# Side-chain swaps in a minibinder against YtxJ

The target is the bacterial bacillithiol system redox-active protein YtxJ.

Target sequence: MFWSKQKKSDFNWNYLKSIDDFNSAVEASFSADILLFKHSTRCSISTLAKSRIENSWKTSLSIKPYLIDVLNFREISNEIAHRFDVVHESPQVLVISSNKCLGYLSHSAIEMDEIEVIING

Starting binder: QLEQRIAELRAKLNSPGGLSEAERREYRRLRRKAAEENMKEYMQEYARRERQAGGSKKSKKKIKAAARTMRQILAALYAYD

Backbone model:
């Protein structure tokens, strides 16, 4: 029980709360791929998607997870859509490598096996 | 073209047999070169956006900090070649 809880606590979202945070995340994509997760905190489909990612996260993946609360940070959500030319949806994940979007998934399509397909090309 | 060759090597990497050692070295080299090109694009666009926002002293500091970060990342990419 205690051992299991410690393993779960090792996964942490990096929350984007400003355009500066988003720019820093994109800069990090030159060192390792990043996952941008557009999350709506009041949407059950989005909460389910979030849980799927958290519960299925593989520590062997060299990809850094970022979360955007689209209800409170609409400016960041809009900037993601503009910069990568991906129509905004929520929930939505985007995989970014060196400032390029490799792919995205929306709504019920969000799950780790599909994210891994995008990462591996 | 650079992007086309990278895509060919990635497809082969994901197939049975994978890449030879020479092909893996080529793949890493080409990905580094593509990252360098994407960095230039990122910094040009970053500078454009900051100038459109007014080009303040704060904006100039942000551009310099981002450029420093990009130089550090680029140096690390060359260190593993």
């Amino acid at each position: 029980m205690f051992w299991s809880k410690q393993k779960k606590s090792d996964f942490n979202w990096n929350y984007l709360k400003s355009i500066d945070d988003f720019n820093s995340a994109v800069e990090a994509s030159f060192s390792a791929d990043i996952l941008l997760f557009k999350h709506s905190t009041r949407c059950s489909i989005s909460t389910l998607a979030k849980s799927r990612i958290e519960n299925s996260w593989k520590t062997s993946l060299s990809i850094k997870p970022y979360l955007i609360d689209v209800l409170n940070f609409r400016e960041i959500s809009n900037e993601i859509a503009h910069r990568f030319d991906v129509v905004h949806e929520s929930p939505q994940v985007l995989v970014i490598s060196s400032n390029k979007c490799l792919g995205y998934l929306s709504h019920s399509a969000i799950e780790m096996d599909e994210i891994e397909v995008i990462i591996n090309g | 073209q650079l992007e086309q060759r990278i895509a060919e090597l990635r497809a082969k990497l994901n197939s049975p047999g994978g890449l030879s050692e020479a092909e893996r070295r080529e793949y890493r080299r080409l990905r580094r070169k593509a990252a360098e090109e994407n960095m230039k694009e990122y910094m040009q666009e970053y500078a454009r956006r900051e100038r459109q926002a007014g080009g303040s002293k704060k904006s100039k500091k942000k551009i310099k900090a981002a450029a420093r970060t990009m130089r550090q990342i680029l140096a690390a990419l060359y260190a593993y070649d």

All structures and binding effects here were predicted rather than measured, so experiments might disagree.

## p.Met39Phe

Met39, on the binder's second helix, lay against target Phe30. Swapping it for phenylalanine was predicted to be severely damaging, and the complex could not be modelled reliably. A rigid ring may not have fitted where flexible methionine did.

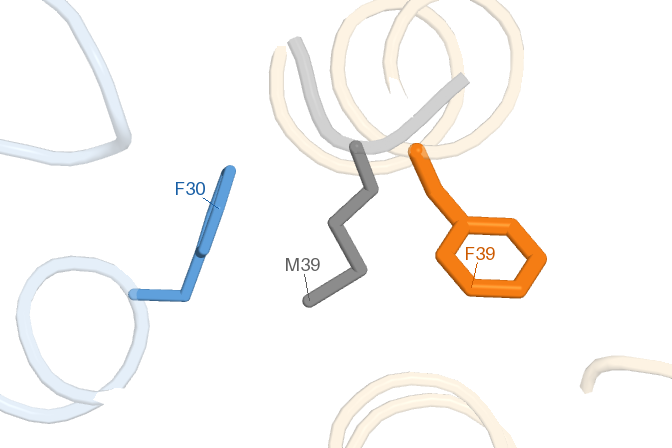
The p.Met39Phe variant overlaid on the earlier pose near Phe30, with the old side chain gray, the new one orange and target residues blue. These views use one predicted model apiece and draw its polar contacts as dashes; the text counts only contacts that most of the models share.

## p.Arg49Lys

Binder Arg49, also on helix 2, sat near the positive charge of target Arg83. With lysine there, predicted affinity fell. Lys49 formed a salt bridge with target Glu79, so the contacts did not explain the decline.

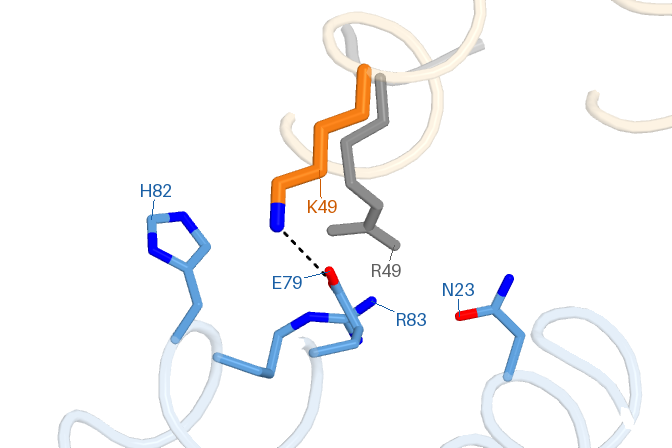
The p.Arg49Lys swap with target Asn23, Glu79, His82 and Arg83.

## p.Glu41Lys/p.Tyr42Ile/p.Arg49Glu/p.Lys62Asn

Binder Glu41 and Lys62 formed salt bridges with target Lys100 and Asp20, respectively, and Arg49 neighboured target Arg83. Binder Tyr42 nestled among target Val26, Glu27, Phe30 and Asn99, hydrogen-bonding to Glu27 and the Asn23 backbone.

The variant was expected to be a much weaker binder and had no dependable binding mode. Losing the ring and both charge pairs could all have contributed.

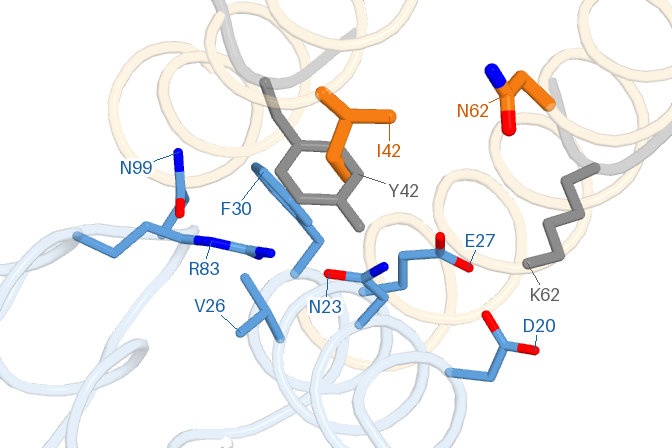
The p.Tyr42Ile and p.Lys62Asn swaps overlaid on the earlier pose, with target residues including Asp20, Glu27 and Phe30.

## p.Tyr46Glu/p.Arg49Glu/p.Ala66Ile/p.Met70Leu

Binder Tyr46 grazed target Asn23 and Glu27, and Arg49 lay near target Arg83. On helix 3, binder Ala66 brushed target Glu27, while Met70 covered Glu27 and Phe30.

This combination badly underperformed in silico, with no credible placement. The added glutamates may have been repelled by nearby target acids, though the branched side chains could also have fitted poorly.

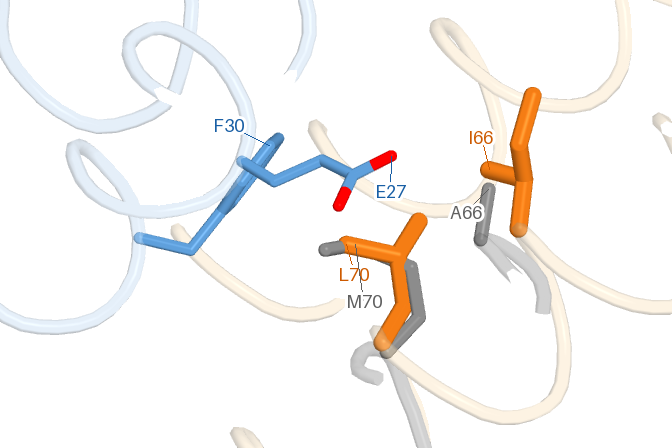
The p.Met70Leu and p.Ala66Ile swaps with target Glu27 and Phe30.

## p.Asn14Leu/p.Tyr46Arg/p.Lys62Arg/p.Ala66Val

Asn14, on the binder's first helix, hydrogen-bonded to the target's Asn120 backbone. Binder Lys62 paired with target Asp20, while Tyr46 and Ala66 skimmed target Glu27.

Predicted affinity dropped, and the binder shifted. Its Arg46 formed a salt bridge with target Glu27, which Val66 also contacted, but Arg62 found no lasting partner and Leu14 only grazed target Val117 and Gly121. The lost polar contacts may have outweighed the gains.

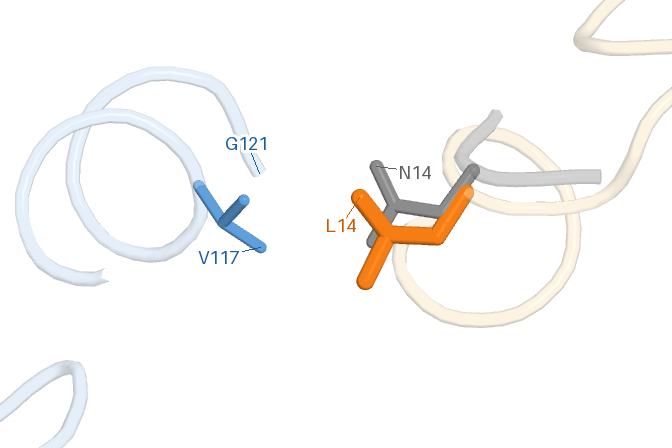
The p.Asn14Leu swap near target Val117 and Gly121, with the old binder overlaid on the new pose.

## p.Thr69Arg

Thr69, on binder helix 3, only just reached target Glu27. Arginine there was predicted to be advantageous, and this variant became the working design.

Arg69 formed a salt bridge with Glu27, the likely benefit of a longer, positive side chain. Elsewhere, binder Glu45 settled against target Arg83, though close to the like charge of target Glu79.

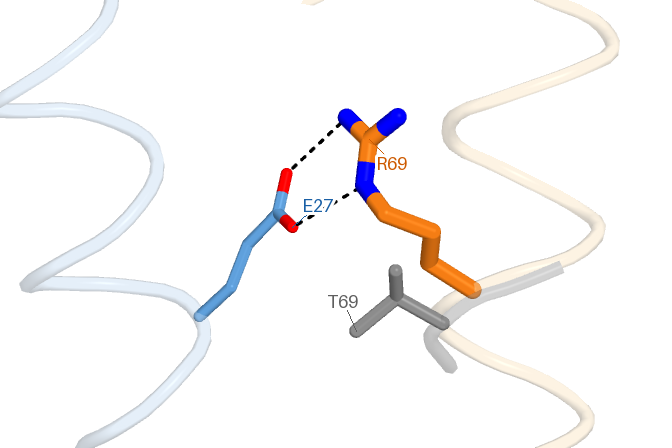
The p.Thr69Arg swap with target Glu27.

## p.Asn14Leu/p.Glu45Gln/p.Tyr46Met/p.Ala66Ser

In the working design, binder Asn14, Glu45 and Tyr46 rested on target Asn120, Arg83 and Asn23, respectively, and Ala66 brushed target Glu27. Swapping all four sent predicted affinity sharply down.

Binder Leu14 met target Val117 and Ser66 hydrogen-bonded to target Glu27, but Gln45 merely grazed target Asn99 and Met46 disengaged. Fresh contacts with target Gly121 and Ser97 apparently could not compensate, and no single swap could be blamed.

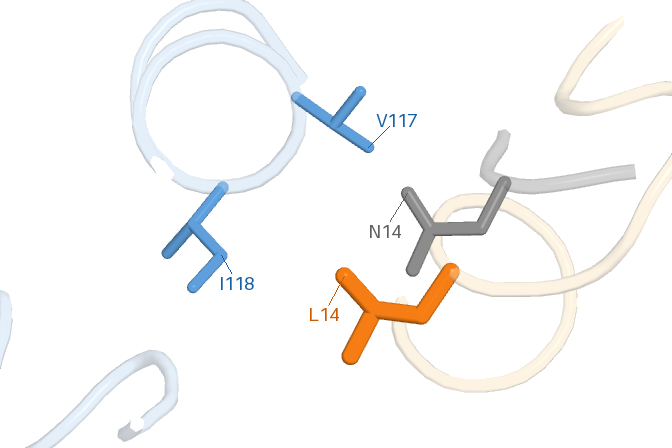
The p.Asn14Leu swap near target Val117 and Ile118, with the old binder overlaid on the new pose.

## p.Ile73Ala

Binder Ile73, on helix 3, leaned on target Glu27. The alanine variant was expected to be a weaker binder than the working design. Ala73 kept no consistent contact, and binder Glu45 left target Arg83 and Glu79. A methyl group was probably too short to fill this edge of the interface.

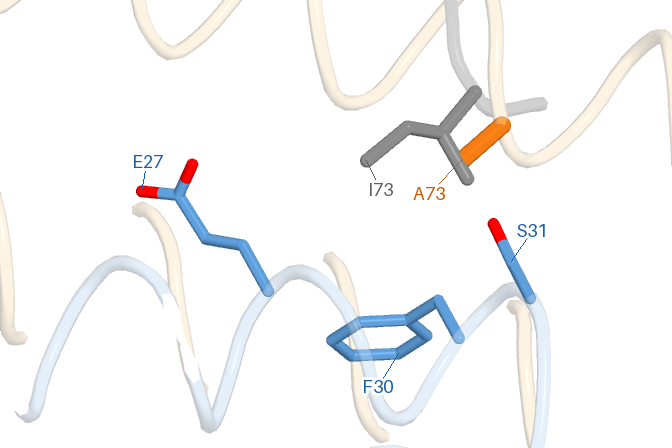
The p.Ile73Ala swap with target Glu27, Phe30 and Ser31.

## p.Lys40Arg/p.Glu45Gln/p.Ala66Arg/p.Ile73Ala

Binder Lys40 had no regular partner, Glu45 lay against target Arg83, Ala66 skimmed target Glu27, and Ile73 pressed against it. Together, the swaps were predicted to be highly damaging.

Binder Arg66 formed salt bridges with target Asp20 and Glu27, but Arg40 and Ala73 held no contacts, and Gln45 only brushed target Arg83 and Asn99. Shortening Ile73, already unfavorable alone, probably explained part of the loss.

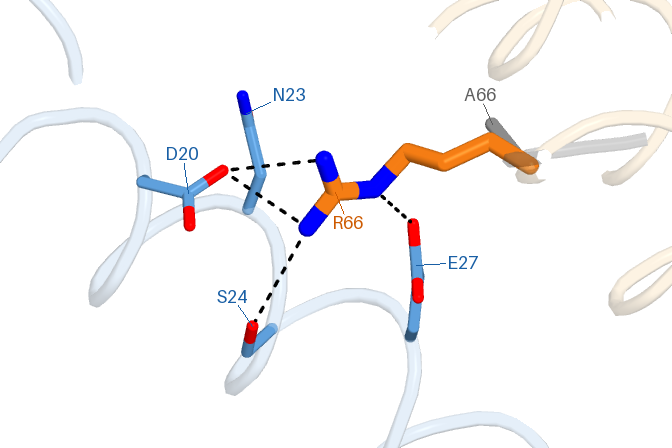
The p.Ala66Arg swap with target Asp20, Asn23, Ser24 and Glu27.

## p.Asn14Gln

Binder Asn14 rested on target Asn120. Lengthening it to glutamine was predicted to be tolerated, without a clear gain, so asparagine stayed. Gln14 touched Asn120 only lightly, and binder Glu50 came near the like charge of target Asp20. The site seemed to accept either amide.

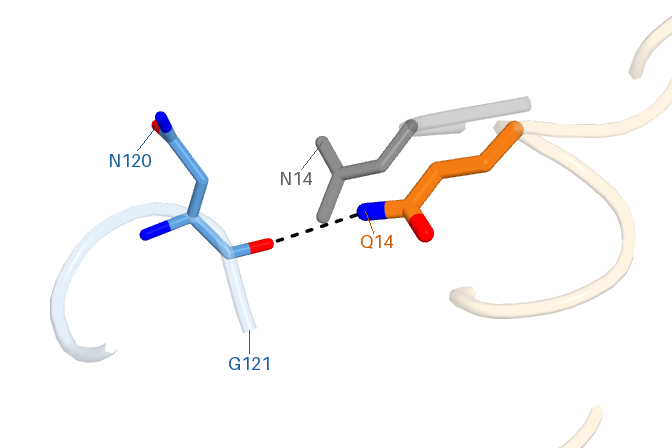
The p.Asn14Gln swap with target Asn120 and Gly121.

## p.Tyr42Thr

Binder Tyr42 still spanned target Val26, Glu27, Phe30 and Asn99, with hydrogen bonds to Asn23 and Glu27. With threonine, predicted affinity fell steeply and the binder's placement became uncertain. Threonine kept a hydroxyl but presumably lacked both the reach for those bonds and the ring's broad surface.

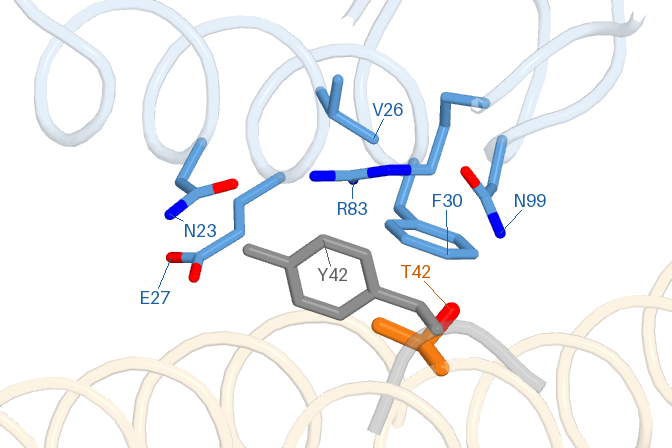
The p.Tyr42Thr variant overlaid on the earlier pose, with target residues including Asn23, Val26, Glu27 and Phe30.

## p.Ala35Trp/p.Arg48Lys/p.Ala66Ser/p.Met70Glu

Three of these binder residues made glancing contacts: Ala35 with target Phe30 and Ser98, Arg48 with His82, and Ala66 with Glu27. Binder Met70 lay across target Glu27 and Phe30.

The variant underperformed heavily in silico and yielded no trustworthy complex. Binder Glu70 would have put an acid beside target Glu27, and Trp35 may have crowded the interface, but neither was tested alone.

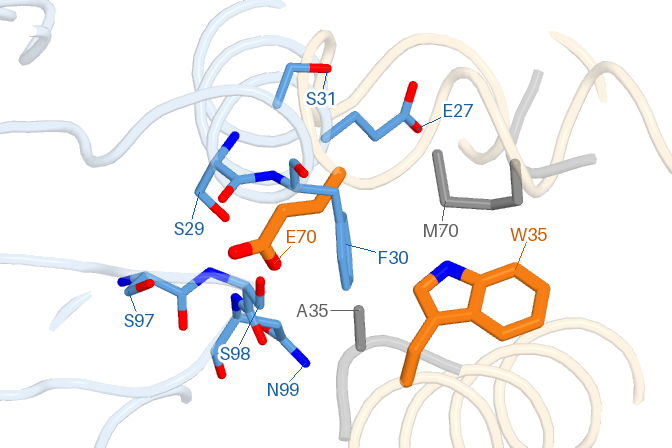
The p.Met70Glu and p.Ala35Trp swaps overlaid on the earlier pose, with target residues including Glu27, Phe30 and Ser98.

## p.Ala66Asn

Binder Ala66 sat at the fringe of target Glu27. Asparagine left predicted affinity essentially unchanged and was not kept. Asn66 hydrogen-bonded to Glu27, perhaps adding little because binder Arg69 already engaged that carboxylate.

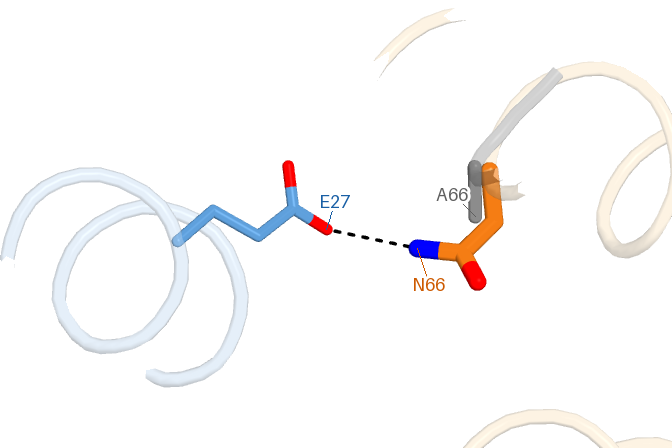
The p.Ala66Asn swap with target Glu27.

## p.Arg10Tyr/p.Met39Lys/p.Arg49Glu/p.Met70Gly

Binder Arg10 lay against target Asn120, and both methionines contacted target Phe30. Binder Arg49, though still near target Arg83, now hydrogen-bonded to Asn23 and formed a salt bridge with Glu79.

A far weaker binder was expected from these swaps, and no convincing arrangement emerged. Stripping nonpolar cover from target Phe30 and turning the Glu79 attraction into repulsion were both plausible causes.

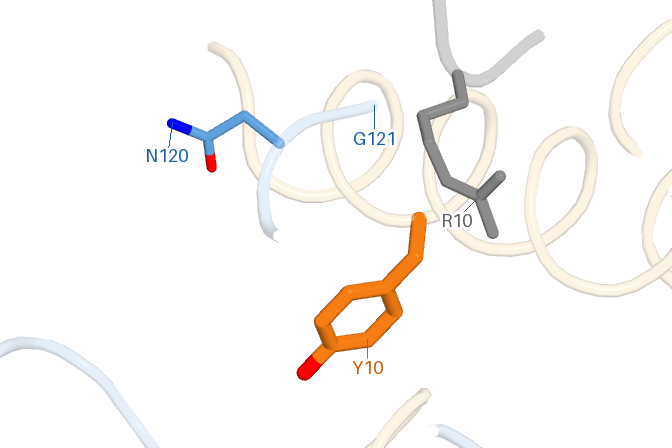
The p.Arg10Tyr swap overlaid on the earlier pose, with target Asn120 and Gly121.

## p.Asn38Tyr/p.Met39Arg/p.Tyr42Trp/p.Ile73Ala

Binder Asn38 touched target Phe30 and Lys100 and hydrogen-bonded to the Ser98 backbone. Binder Met39 and Tyr42 also contacted target Phe30, while Tyr42 and Ile73 met target Glu27. The combination was predicted to be very damaging.

The binder moved, leaving its Tyr38 on target Phe30 and its Trp42 against target Asn23 and Arg83, while Arg39 and Ala73 disengaged. Larger rings apparently could not replace the lost hydrogen bonds and packing.

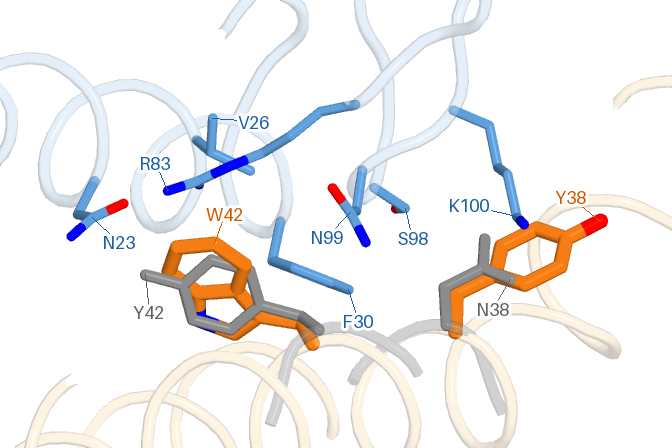
The p.Tyr42Trp and p.Asn38Tyr swaps with target residues including Asn23, Phe30, Arg83 and Ser98.

## p.Glu45Gln/p.Gln52Arg/p.Leu77Met/p.Tyr80Gln

Binder Glu45 rested on target Arg83 near the negative charge of Glu79, and binder Leu77 grazed target Phe30. Binder Gln52 and Tyr80 had no persistent contacts. This variant outperformed the working design in silico and replaced it.

Binder Gln45 stayed against target Arg83 and hydrogen-bonded to Asn99, while Met77 settled onto target Phe30. Arg52 and Gln80 remained unengaged. Binder Arg31 gained a salt bridge with target Asp33, and Arg49 met target Ile19 and moved clear of Arg83.

Less repulsion and better Phe30 coverage may have helped. Still, no swap was isolated, and Gln45 had also appeared in two much poorer variants.

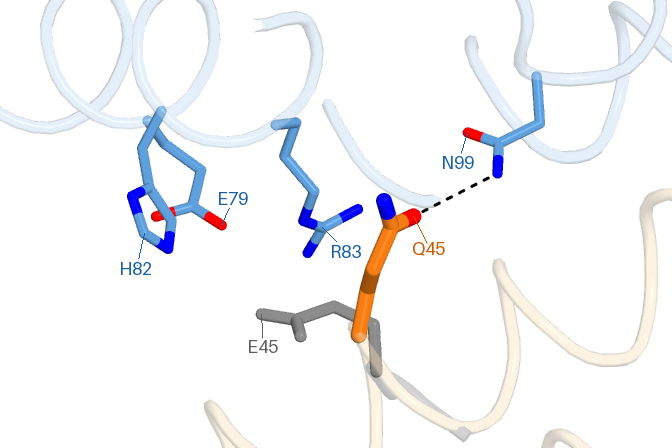
The p.Glu45Gln swap with target Glu79, His82, Arg83 and Asn99.

## p.Leu13Gln

In the new working design, Leu13 on binder helix 1 lay against target Ser62. Predicted affinity fell when it became glutamine. Gln13 held no lasting contact, suggesting that nonpolar packing suited this spot despite the polar partner.

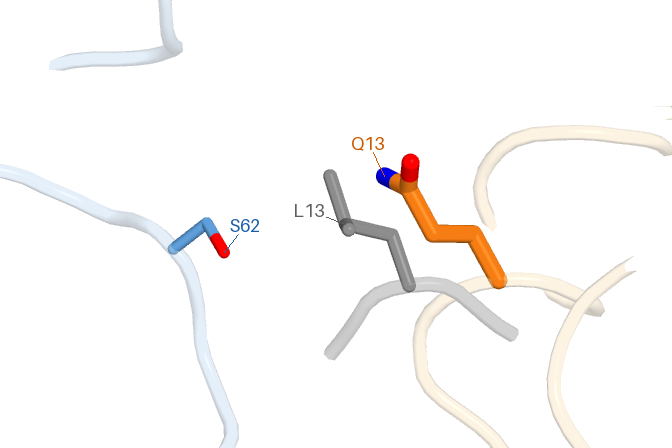
The p.Leu13Gln swap with target Ser62.

## p.Glu41Leu/p.Tyr42Phe/p.Gln45Lys/p.Tyr46Arg

Along binder helix 2, Glu41 paired with target Lys100, Tyr42 hydrogen-bonded to Asn23 and Glu27, Gln45 engaged Arg83 and Asn99, and Tyr46 rested on Asn23.

The variant was expected to be a markedly weaker binder and could not be placed with confidence. Losing the salt bridge and the Tyr42 hydroxyl may have mattered, as may putting lysine beside target Arg83.

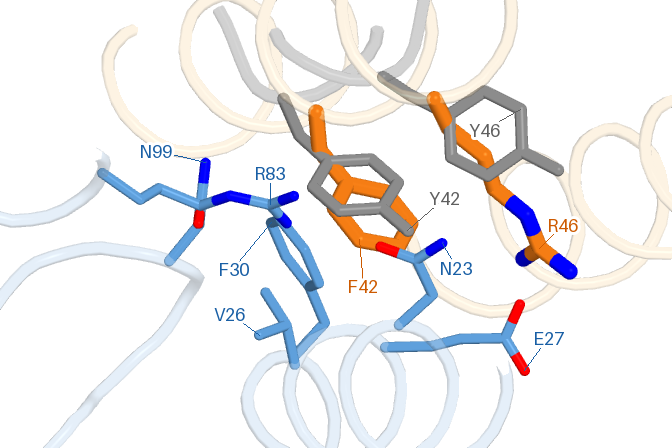
The p.Tyr42Phe and p.Tyr46Arg swaps with target residues including Asn23, Glu27, Phe30 and Arg83.

## What the predictions favored against YtxJ

The best design carried p.Glu45Gln/p.Gln52Arg/p.Thr69Arg/p.Leu77Met/p.Tyr80Gln. It far outperformed the starting binder in silico and had a confidently modelled interface.

Final binder: QLEQRIAELRAKLNSPGGLSEAERREYRRLRRKAAEENMKEYMQQYARRERRAGGSKKSKKKIKAAARRMRQILAAMYAQD

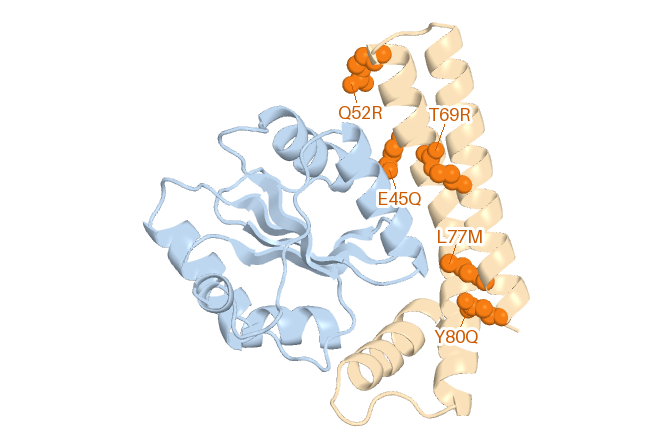
The final complex, with the target pale blue, the binder pale orange and side chains that differ from the start as orange spheres.

The predictions favored a binder centered on target Glu27 and Phe30. Binder Tyr42 supplied a ring and hydrogen bonds there, and flexible methionines at 39, 70 and 77 covered Phe30. Nonpolar bulk was also preferred at binder positions 13 and 73.

Around that core, the favored design matched charges: binder Arg69 with target Glu27, Arg49 with Glu75 and Glu79, Arg10 and Arg31 with Asp33, and Glu41 with Lys100. Neutral amides at binder positions 14, 38 and 45 hydrogen-bonded to target loops. Of these pairings, only Arg69 was shown to help when introduced alone.

Single swaps argued against shrinking binder Tyr42 or Ile73, and against phenylalanine at 39, lysine at 49 or glutamine at 13. Combined swaps suggested, less firmly, keeping new acids away from target Glu27 and Glu79. Extra polar contacts from binder position 66 brought no predicted gain.